# Side-chain swaps in a nanobody against a cyanobacterial Rubisco small subunit

The starting design is a 124-residue nanobody (VHH) that sits against a helix and the neighboring strand and loop of its target, the ribulose bisphosphate carboxylase small subunit from Cyanophyceae (possibly just one domain of it).

Target sequence: MSTEAVAQVRQHLRLGHRVGLEYADPRRFKAGSWQSGPTLAATQEAEVLAQIEQFLAQHSGDYVRLLGIDPRAKLRQFEQVIQTPG

Starting nanobody: QVQLVESGGGLVQPGGSLRLSCAASGFTFKIQVAAWFRQAPGKEREGVSWLAIRPGYTTYVDSVKDRFTISRHNANNTVYLQMNMLKPEDTAIYYCAAVHFRPRGDQLIPSYYWGQGTQVTVSS

Backbone model:
């Protein structure tokens, strides 16, 4: 995972946001269709980063995007693609 | 027969150093995060340091940053906490923890496995 993505995770956790994940195979990605992955319950940076890395490995054939979610407003504050299929 | 065994605790003068070790055995799943916690007399157990085993991210509570270093050596089954510039406030029982994440609904929930602890006393 890139240094930029790690910095984004850190920033969102500092703001009290929840981290979530979505994924799409290439066909779904071209159609703009994302499937829901988990919302990460952990708030400790290292635990969140470990979960993201495991998810990326499990979805190596997919696009994966990172979500930062404000739990009070239930709104996406941030979306960033962090993995493209190899 | 999951087991975490801490060692390396002891009595040390202020400004001194100690290296704690944590040996893990009996786990049938991949440990994803190793951590050190501590509990001082009359206080709640608090986190000290975390290591995301892949890809090696580390995090520290502010009070120990730049003094303590969490690491894992080539064996991959032993985690260390190097403690430098020790202060009387660092006196505590230090616990090794292993973290595994389990799905629950649409969330991933951390599960903690604990060692028995090793005493660190910083006193003149």
């Amino acid at each position: 995972m890139s240094t930029e993505a790690v910095a984004q995770v850190r920033q969102h956790l500092r703001l009290g946001h929840r981290v979530g994940l979505e994924y799409a195979d290439p066909r779904r990605f071209k159609a703009g269709s994302w499937q829901s992955g988990p919302t990460l319950a952990a708030t400790q940076e290292a635990e969140v980063l470990a979960q993201i890395e495991q998810f990326l490995a499990q979805h190596s054939g997919d696009y994966v995007r990172l979500l930062g979610i404000d739990p009070r407003a239930k709104l996406r504050q941030f979306e960033q693609v962090i993995q493209t299929p190899g | 027969q999951v087991q975490l065994v801490e060692s390396g605790g002891g009595l040390v003068q202020p400004g001194g150093s100690l290296r704690l070790s944590c040996a893990a055995s009996g786990f049938t799943f991949k440990i994803q995060v190793a951590a050190w916690f501590r509990q001082a007399p009359g206080k709640e157990r608090e986190g000290v340091s975390w290591l995301a085993i892949r890809p090696g991210y580390t995090t520290y509570v502010d009070s120990v940053k730049d003094r303590f270093t969490i690491s894992r050596h080539n064996a991959n089954n032993t985690v260390y906490l190097q403690m430098n510039m020790l202060k009387p406030e660092d006196t505590a029982i230090y616990y090794c923890a292993a973290v595994h994440f389990r799905p629950r609904g649409d969330q991933l929930i951390p599960s903690y496995y604990w060692g028995q602890g090793t005493q660190v006393t910083v006193s003149s």

Numbering is sequential along each chain, with no antibody scheme. All structures and binding outcomes here are predictions from a modeled interface, not measurements.

In the binder's CDR1, Q32 hydrogen-bonds to target Q54 and V33 rests on target E47, both on the helix. In CDR2, W50 and A52 cover target Q44, A46 and A50 between them, P55 touches target E53, and Y57 lies against target V6, L49 and E53, hydrogen-bonding to the last.

In CDR3, F101 leans on target E47 and Q51, while Y112 hydrogen-bonds to that same glutamate. Binder D106 and L108 pair their backbones with target T39 and A41, respectively, and the leucine also contacts target P38, L40 and Q51.

Each mutant carries a swap in the binder and is compared with the parent, meaning the best design up to that point.

## 1. P110R

P110R is predicted to be deleterious. The CDR3 proline only grazes target E47, yet with arginine the model cannot place the nanobody reliably. Proline may be holding the loop in shape, or arginine may be too large here despite the acid nearby. The starting design remains the parent.

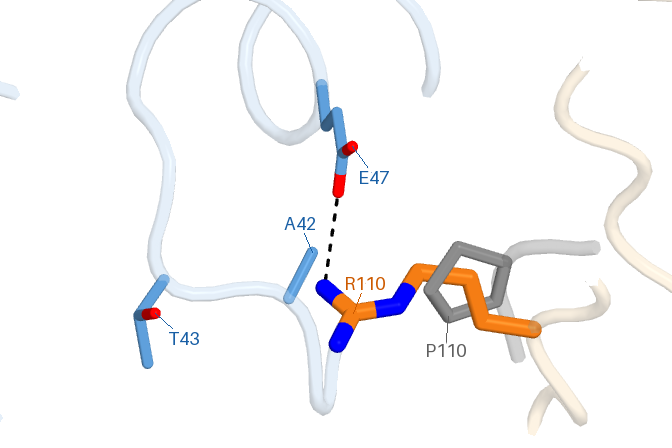
P110R beside target A42, T43 and E47, with the old side chain in gray, the new one in orange and target residues in blue. Dashes in these pictures mark polar contacts in a single prediction; the text goes by what most predictions agree on, which may be fewer bonds.

## 2. V33P

With V33P, predicted binding is reduced. Valine rests against target E47, whereas the mutant has no trustworthy docked position. Proline restricts the backbone and removes its NH, which could distort CDR1. Valine stays.

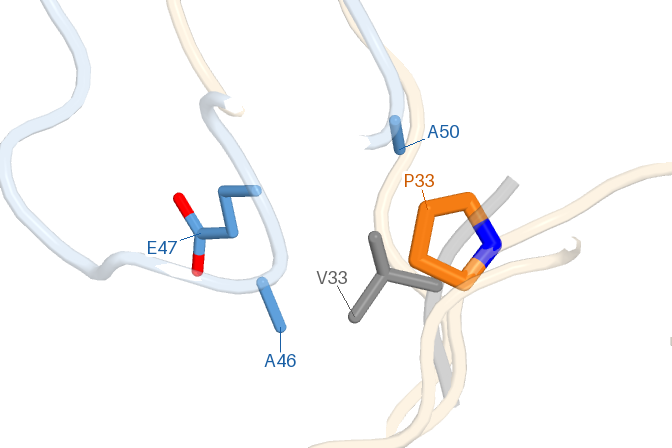
V33P overlaid on the parent's pose, with target A46, E47 and A50.

## 3. P55I

The P55I mutant is more likely to bind, by the model. Proline touches only target E53, while isoleucine also reaches target L49, plausibly giving that hydrophobic side chain better cover.

The neighbors adjust too. Binder R54 gains a salt bridge to target E53, and binder Y57 moves its hydrogen bond from target E53 to E45 and picks up target A46. Binder A52 loses touch with target A50. This mutant becomes the parent.

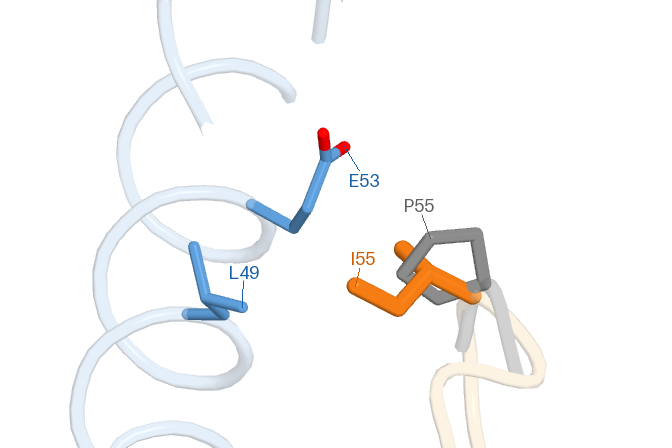
P55I with target L49 and E53.

## 4. F101Y

F101Y is predicted to be neutral. Tyrosine keeps the contact with target Q51, hydrogen-bonds to target E47 where phenylalanine simply leans on it, and adds a backbone hydrogen bond to target Q54. Losses elsewhere may cancel these gains: binder D106 no longer pairs with target T39, and binder L108 leaves target P38. The parent keeps phenylalanine.

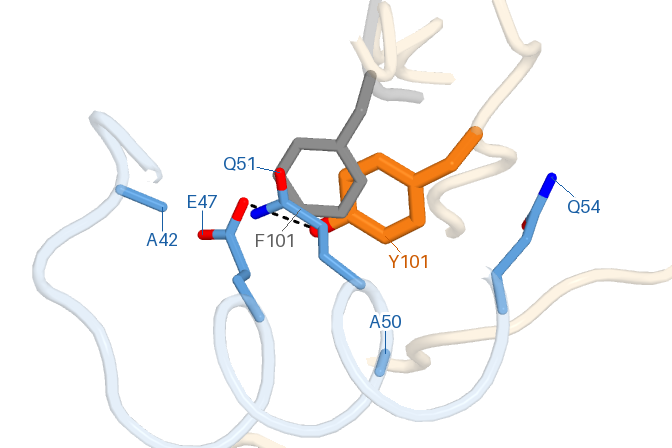
F101Y among target A42, E47, A50, Q51 and Q54.

## 5. V33E

Predicted binding is sharply reduced by V33E, and the swap is dropped. No dependable pose emerges, but valine's contact with target E47 suggests a cause. Glutamate would bring a longer, negatively charged side chain right up to another acid.

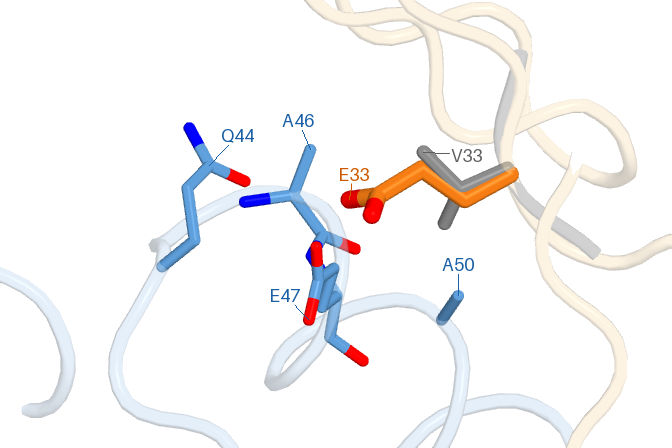
V33E overlaid on the parent's pose, with target Q44, A46, E47 and A50.

## 6. L108D

L108D leaves predicted binding unchanged. Aspartate still touches target P38 but gives up leucine's contact with target Q51, and the salt bridge from binder R54 to target E53 disappears. Tolerance of such different chemistry suggests that this position depends little on a hydrophobic side chain. Leucine is retained.

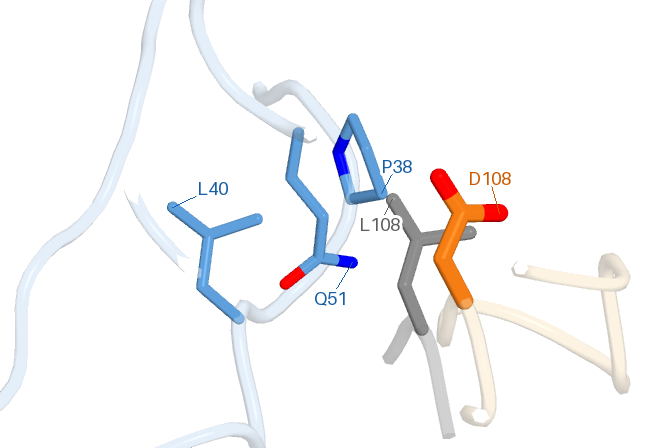
L108D with target P38, L40 and Q51.

## 7. I55T

By the model, I55T makes the nanobody less likely to bind. The smaller, more polar threonine keeps target E53 but loses target L49, consistent with isoleucine's nonpolar reach being useful. Binder A52 also comes off target A46, and binder R54 loses its salt bridge. New contacts from binder T59 to target A46 and binder P110 to target A42 apparently do not compensate, so isoleucine stays.

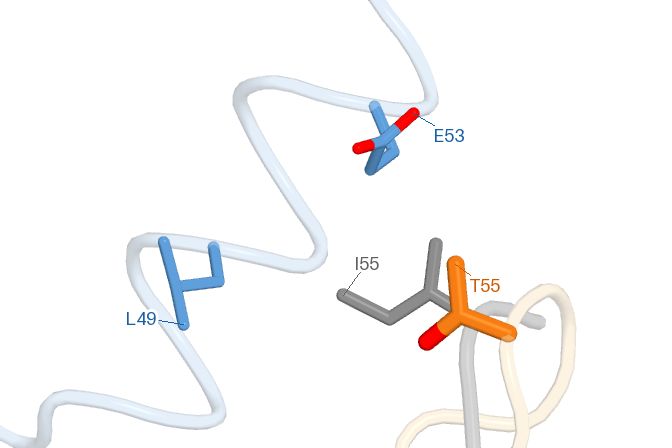
I55T with target L49 and E53.

## 8. A52G

A52G is predicted to be deleterious. Alanine sits against target A46, while glycine makes no lasting contact, and binder Y57 loses its hydrogen bond to target E45. Removing the methyl group probably leaves a gap and may loosen CDR2. The parent stands.

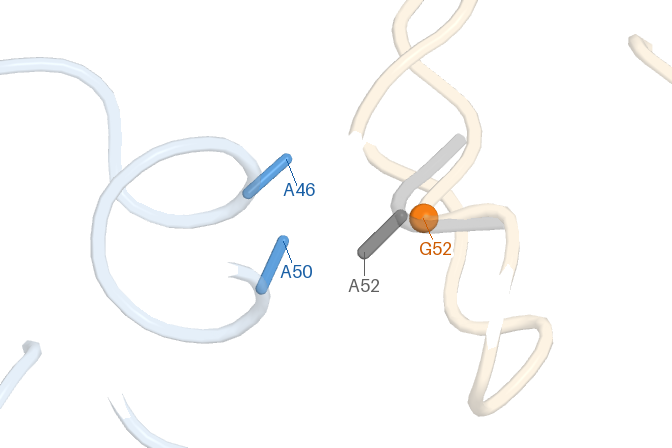
A52G facing target A46 and A50.

## 9. Q107D

Predicted binding is unchanged with Q107D. Glutamine only brushes target R18, T39 and A41, and aspartate is similarly distant from target P38 and T39. The new charge forms no salt bridge with target R18, and binder L108 slips off target P38. The swap is not kept.

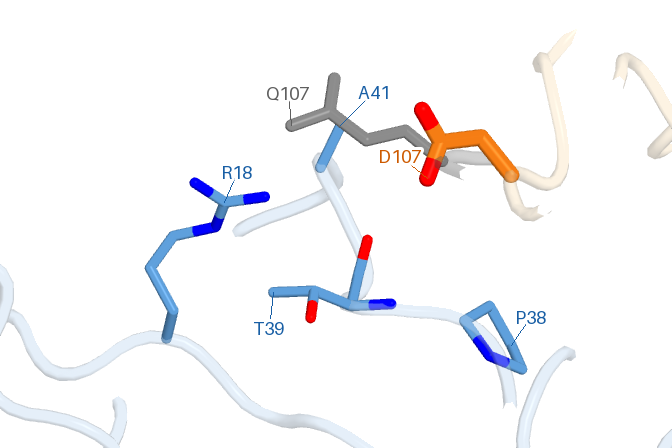
Q107D near target R18, P38, T39 and A41.

## 10. Q107S

Q107S is also predicted to be neutral. Serine has no consistent target contact, which suggests that glutamine's glancing ones contribute little. Binder V33 gains target A46 and binder Y112 settles against target E47, while binder D106 loses its backbone bond to target T39 and binder L108 loses target P38. Glutamine remains in the parent.

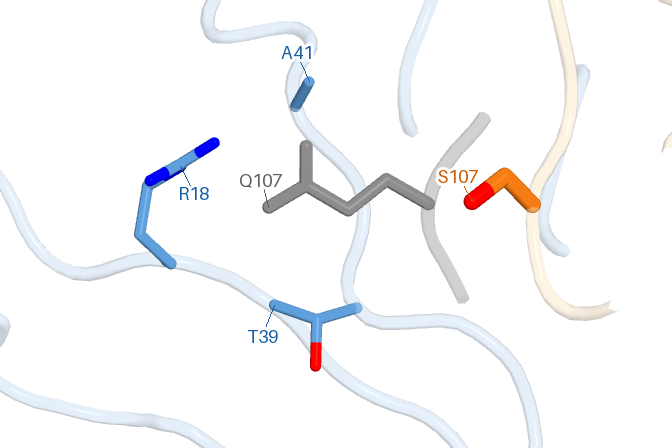
Q107S near target R18, T39 and A41.

## 11. A52R

The A52R mutant is far less likely to bind, by the model, and is discarded. Alanine fits against target A46, but with arginine there is no convincing arrangement of the complex. A long, charged side chain probably cannot fit where CDR2 lies so close to the helix.

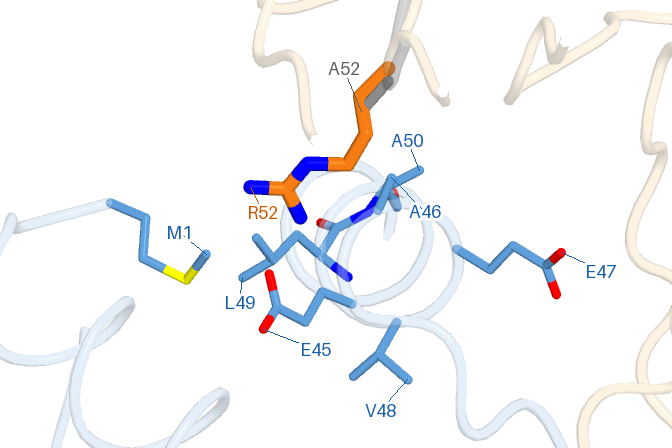
A52R overlaid on the parent's pose, with target M1 and E45 through A50.

## 12. D106G

D106G is predicted to be beneficial. Glycine makes the same backbone hydrogen bond to target T39 as aspartate, and binder R54 loses its salt bridge to target E53, so the contacts do not explain the gain. Glycine may let CDR3 turn with less strain, or shedding the charge may help. The parent now carries P55I+D106G.

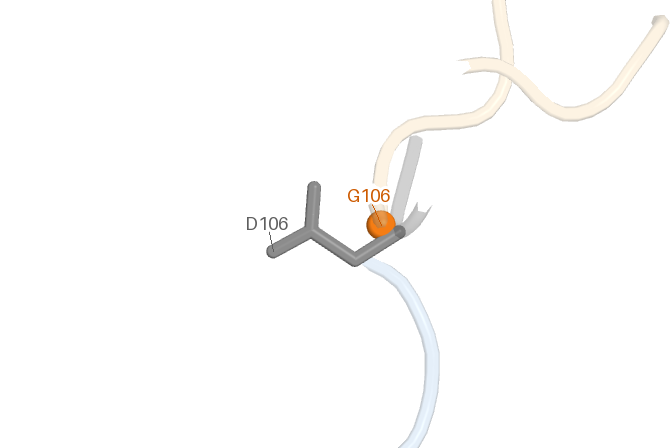
D106G, with no target residue near enough to be drawn.

## 13. Q107V

Predicted binding is improved by Q107V. In this parent, glutamine merely skims target R18 and T39, whereas valine sits firmly against target T39 and A41. Its compact nonpolar surface suits their methyl groups, and its beta branching favors an extended backbone. Either property could explain why it helps where aspartate and serine, tried on the previous parent, do not. The parent becomes P55I+D106G+Q107V.

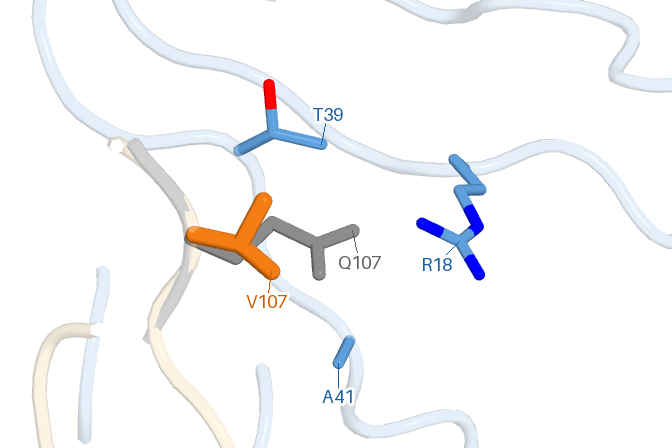
Q107V near target R18, T39 and A41.

## 14. Q32N

Q32N reduces predicted binding. Both amides hydrogen-bond to target Q54, so the contacts offer no clear reason. Asparagine is one methylene shorter and may make that bond with poorer geometry. Glutamine stays.

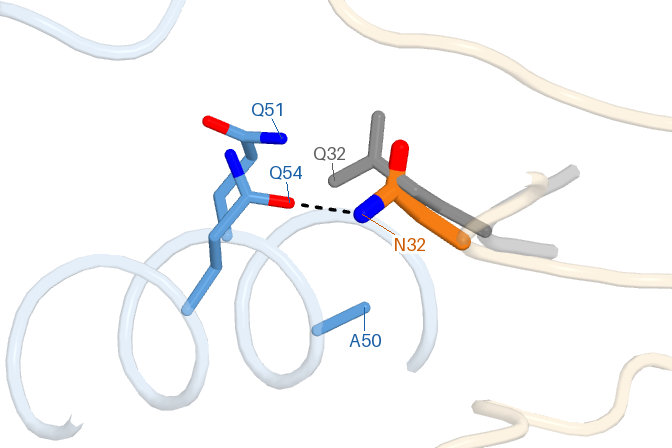
Q32N with target A50, Q51 and Q54.

## 15. A52V

A52V is predicted to be deleterious. Alanine touches target A50 in this parent, and valine reaches both target A46 and A50. Binder R54 gains contact with target E53, but binder Y57 loses target A46, suggesting that the extra bulk crowds a neighbor. With glycine and arginine also disfavored, alanine looks like the best-fitting size and is kept.

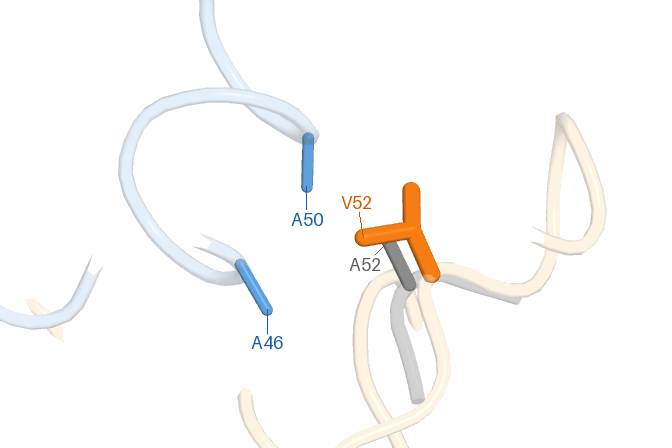
A52V facing target A46 and A50.

## 16. F101L

With F101L, the nanobody is less likely to bind, by the model. Leucine keeps target Q51 but trades target E47 for A50. Binder V33 and A52 gain target A46, and binder R54 meets target E53. Meanwhile, binder A52, Y57 and V107 lose packing against target A50, E45 and A41, respectively.

Since tyrosine is tolerated here, a flat aromatic ring may be what seats the binder on the helix. Phenylalanine is retained.

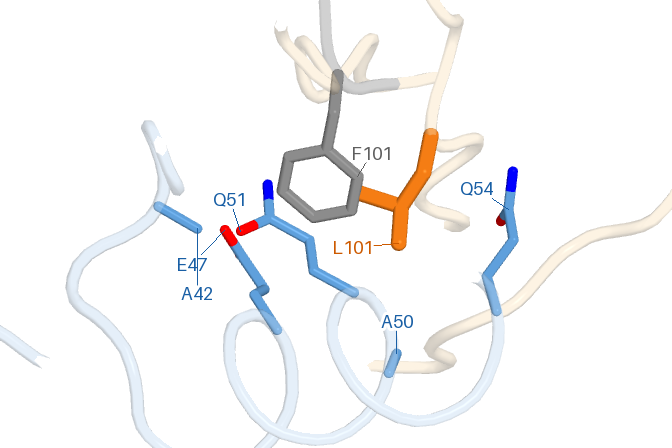
F101L among target A42, E47, A50, Q51 and Q54.

## 17. L108N

L108N is predicted to be neutral. Asparagine preserves the contacts with target P38 and L40 and the backbone bonds to target T39 and A41, and it replaces packing against target Q51 with a hydrogen bond. Binder P110 loses target A41. As with aspartate, side-chain identity seems to matter little, and the parent keeps leucine.

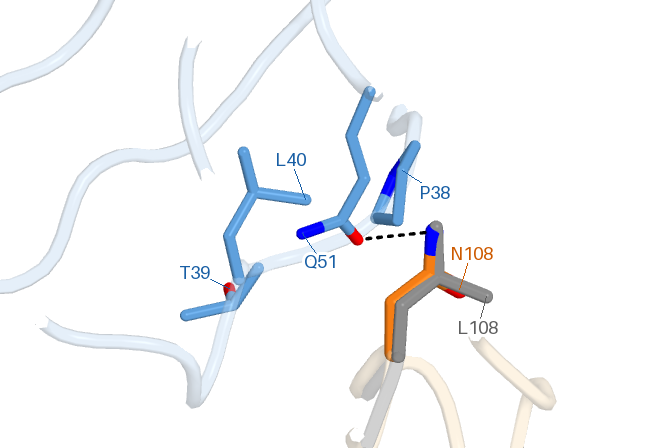
L108N with target P38, T39, L40 and Q51.

## The final design and what this target wants

The best design is P55I+D106G+Q107V. Its predicted binding is greatly improved over the start, although the modeled interface is only moderately confident.

Final nanobody: QVQLVESGGGLVQPGGSLRLSCAASGFTFKIQVAAWFRQAPGKEREGVSWLAIRIGYTTYVDSVKDRFTISRHNANNTVYLQMNMLKPEDTAIYYCAAVHFRPRGGVLIPSYYWGQGTQVTVSS

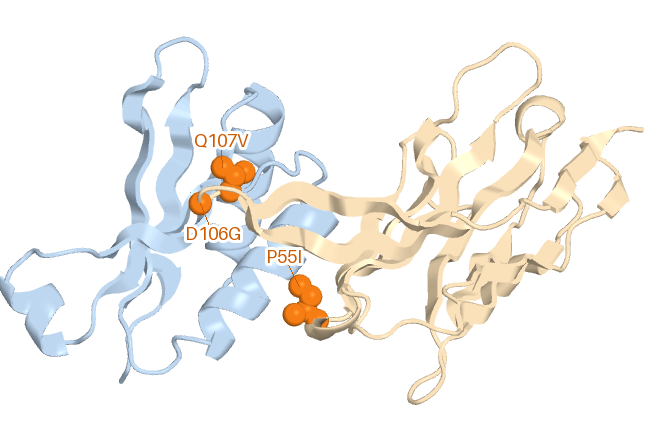
The whole final complex, with the target in pale blue, the binder in pale orange and side chains that differ from the start as orange spheres.

Along the target helix, the predictions favor closely fitted, mostly nonpolar binder side chains: valine at 33 against target E47, alanine at 52 against target A50, isoleucine at 55 against target E53, and an aromatic ring at 101 across target E47 and Q51. Glutamine is preferred to asparagine at 32 for the bond to target Q54. Binder W50, Y57, V99 and Y112 also contribute contacts, including hydrogen bonds from Y57 to target R10 and E45 and from Y112 to target E47, but no swap tests them.

Along the target strand and loop, the favored design pairs its CDR3 backbone with target T39 and A41. It has glycine at 106, valine at 107 and proline at 110, the last resting on target A41 and A42. Binder position 108 is permissive, accepting aspartate or asparagine in place of leucine.

The predictions argue most strongly against glutamate at binder position 33 and arginine at 52. They also disfavor proline at 33, glycine or valine at 52, threonine at 55, leucine at 101 and arginine at 110. Overall, they favor matching size and shape to this surface over adding charge to it.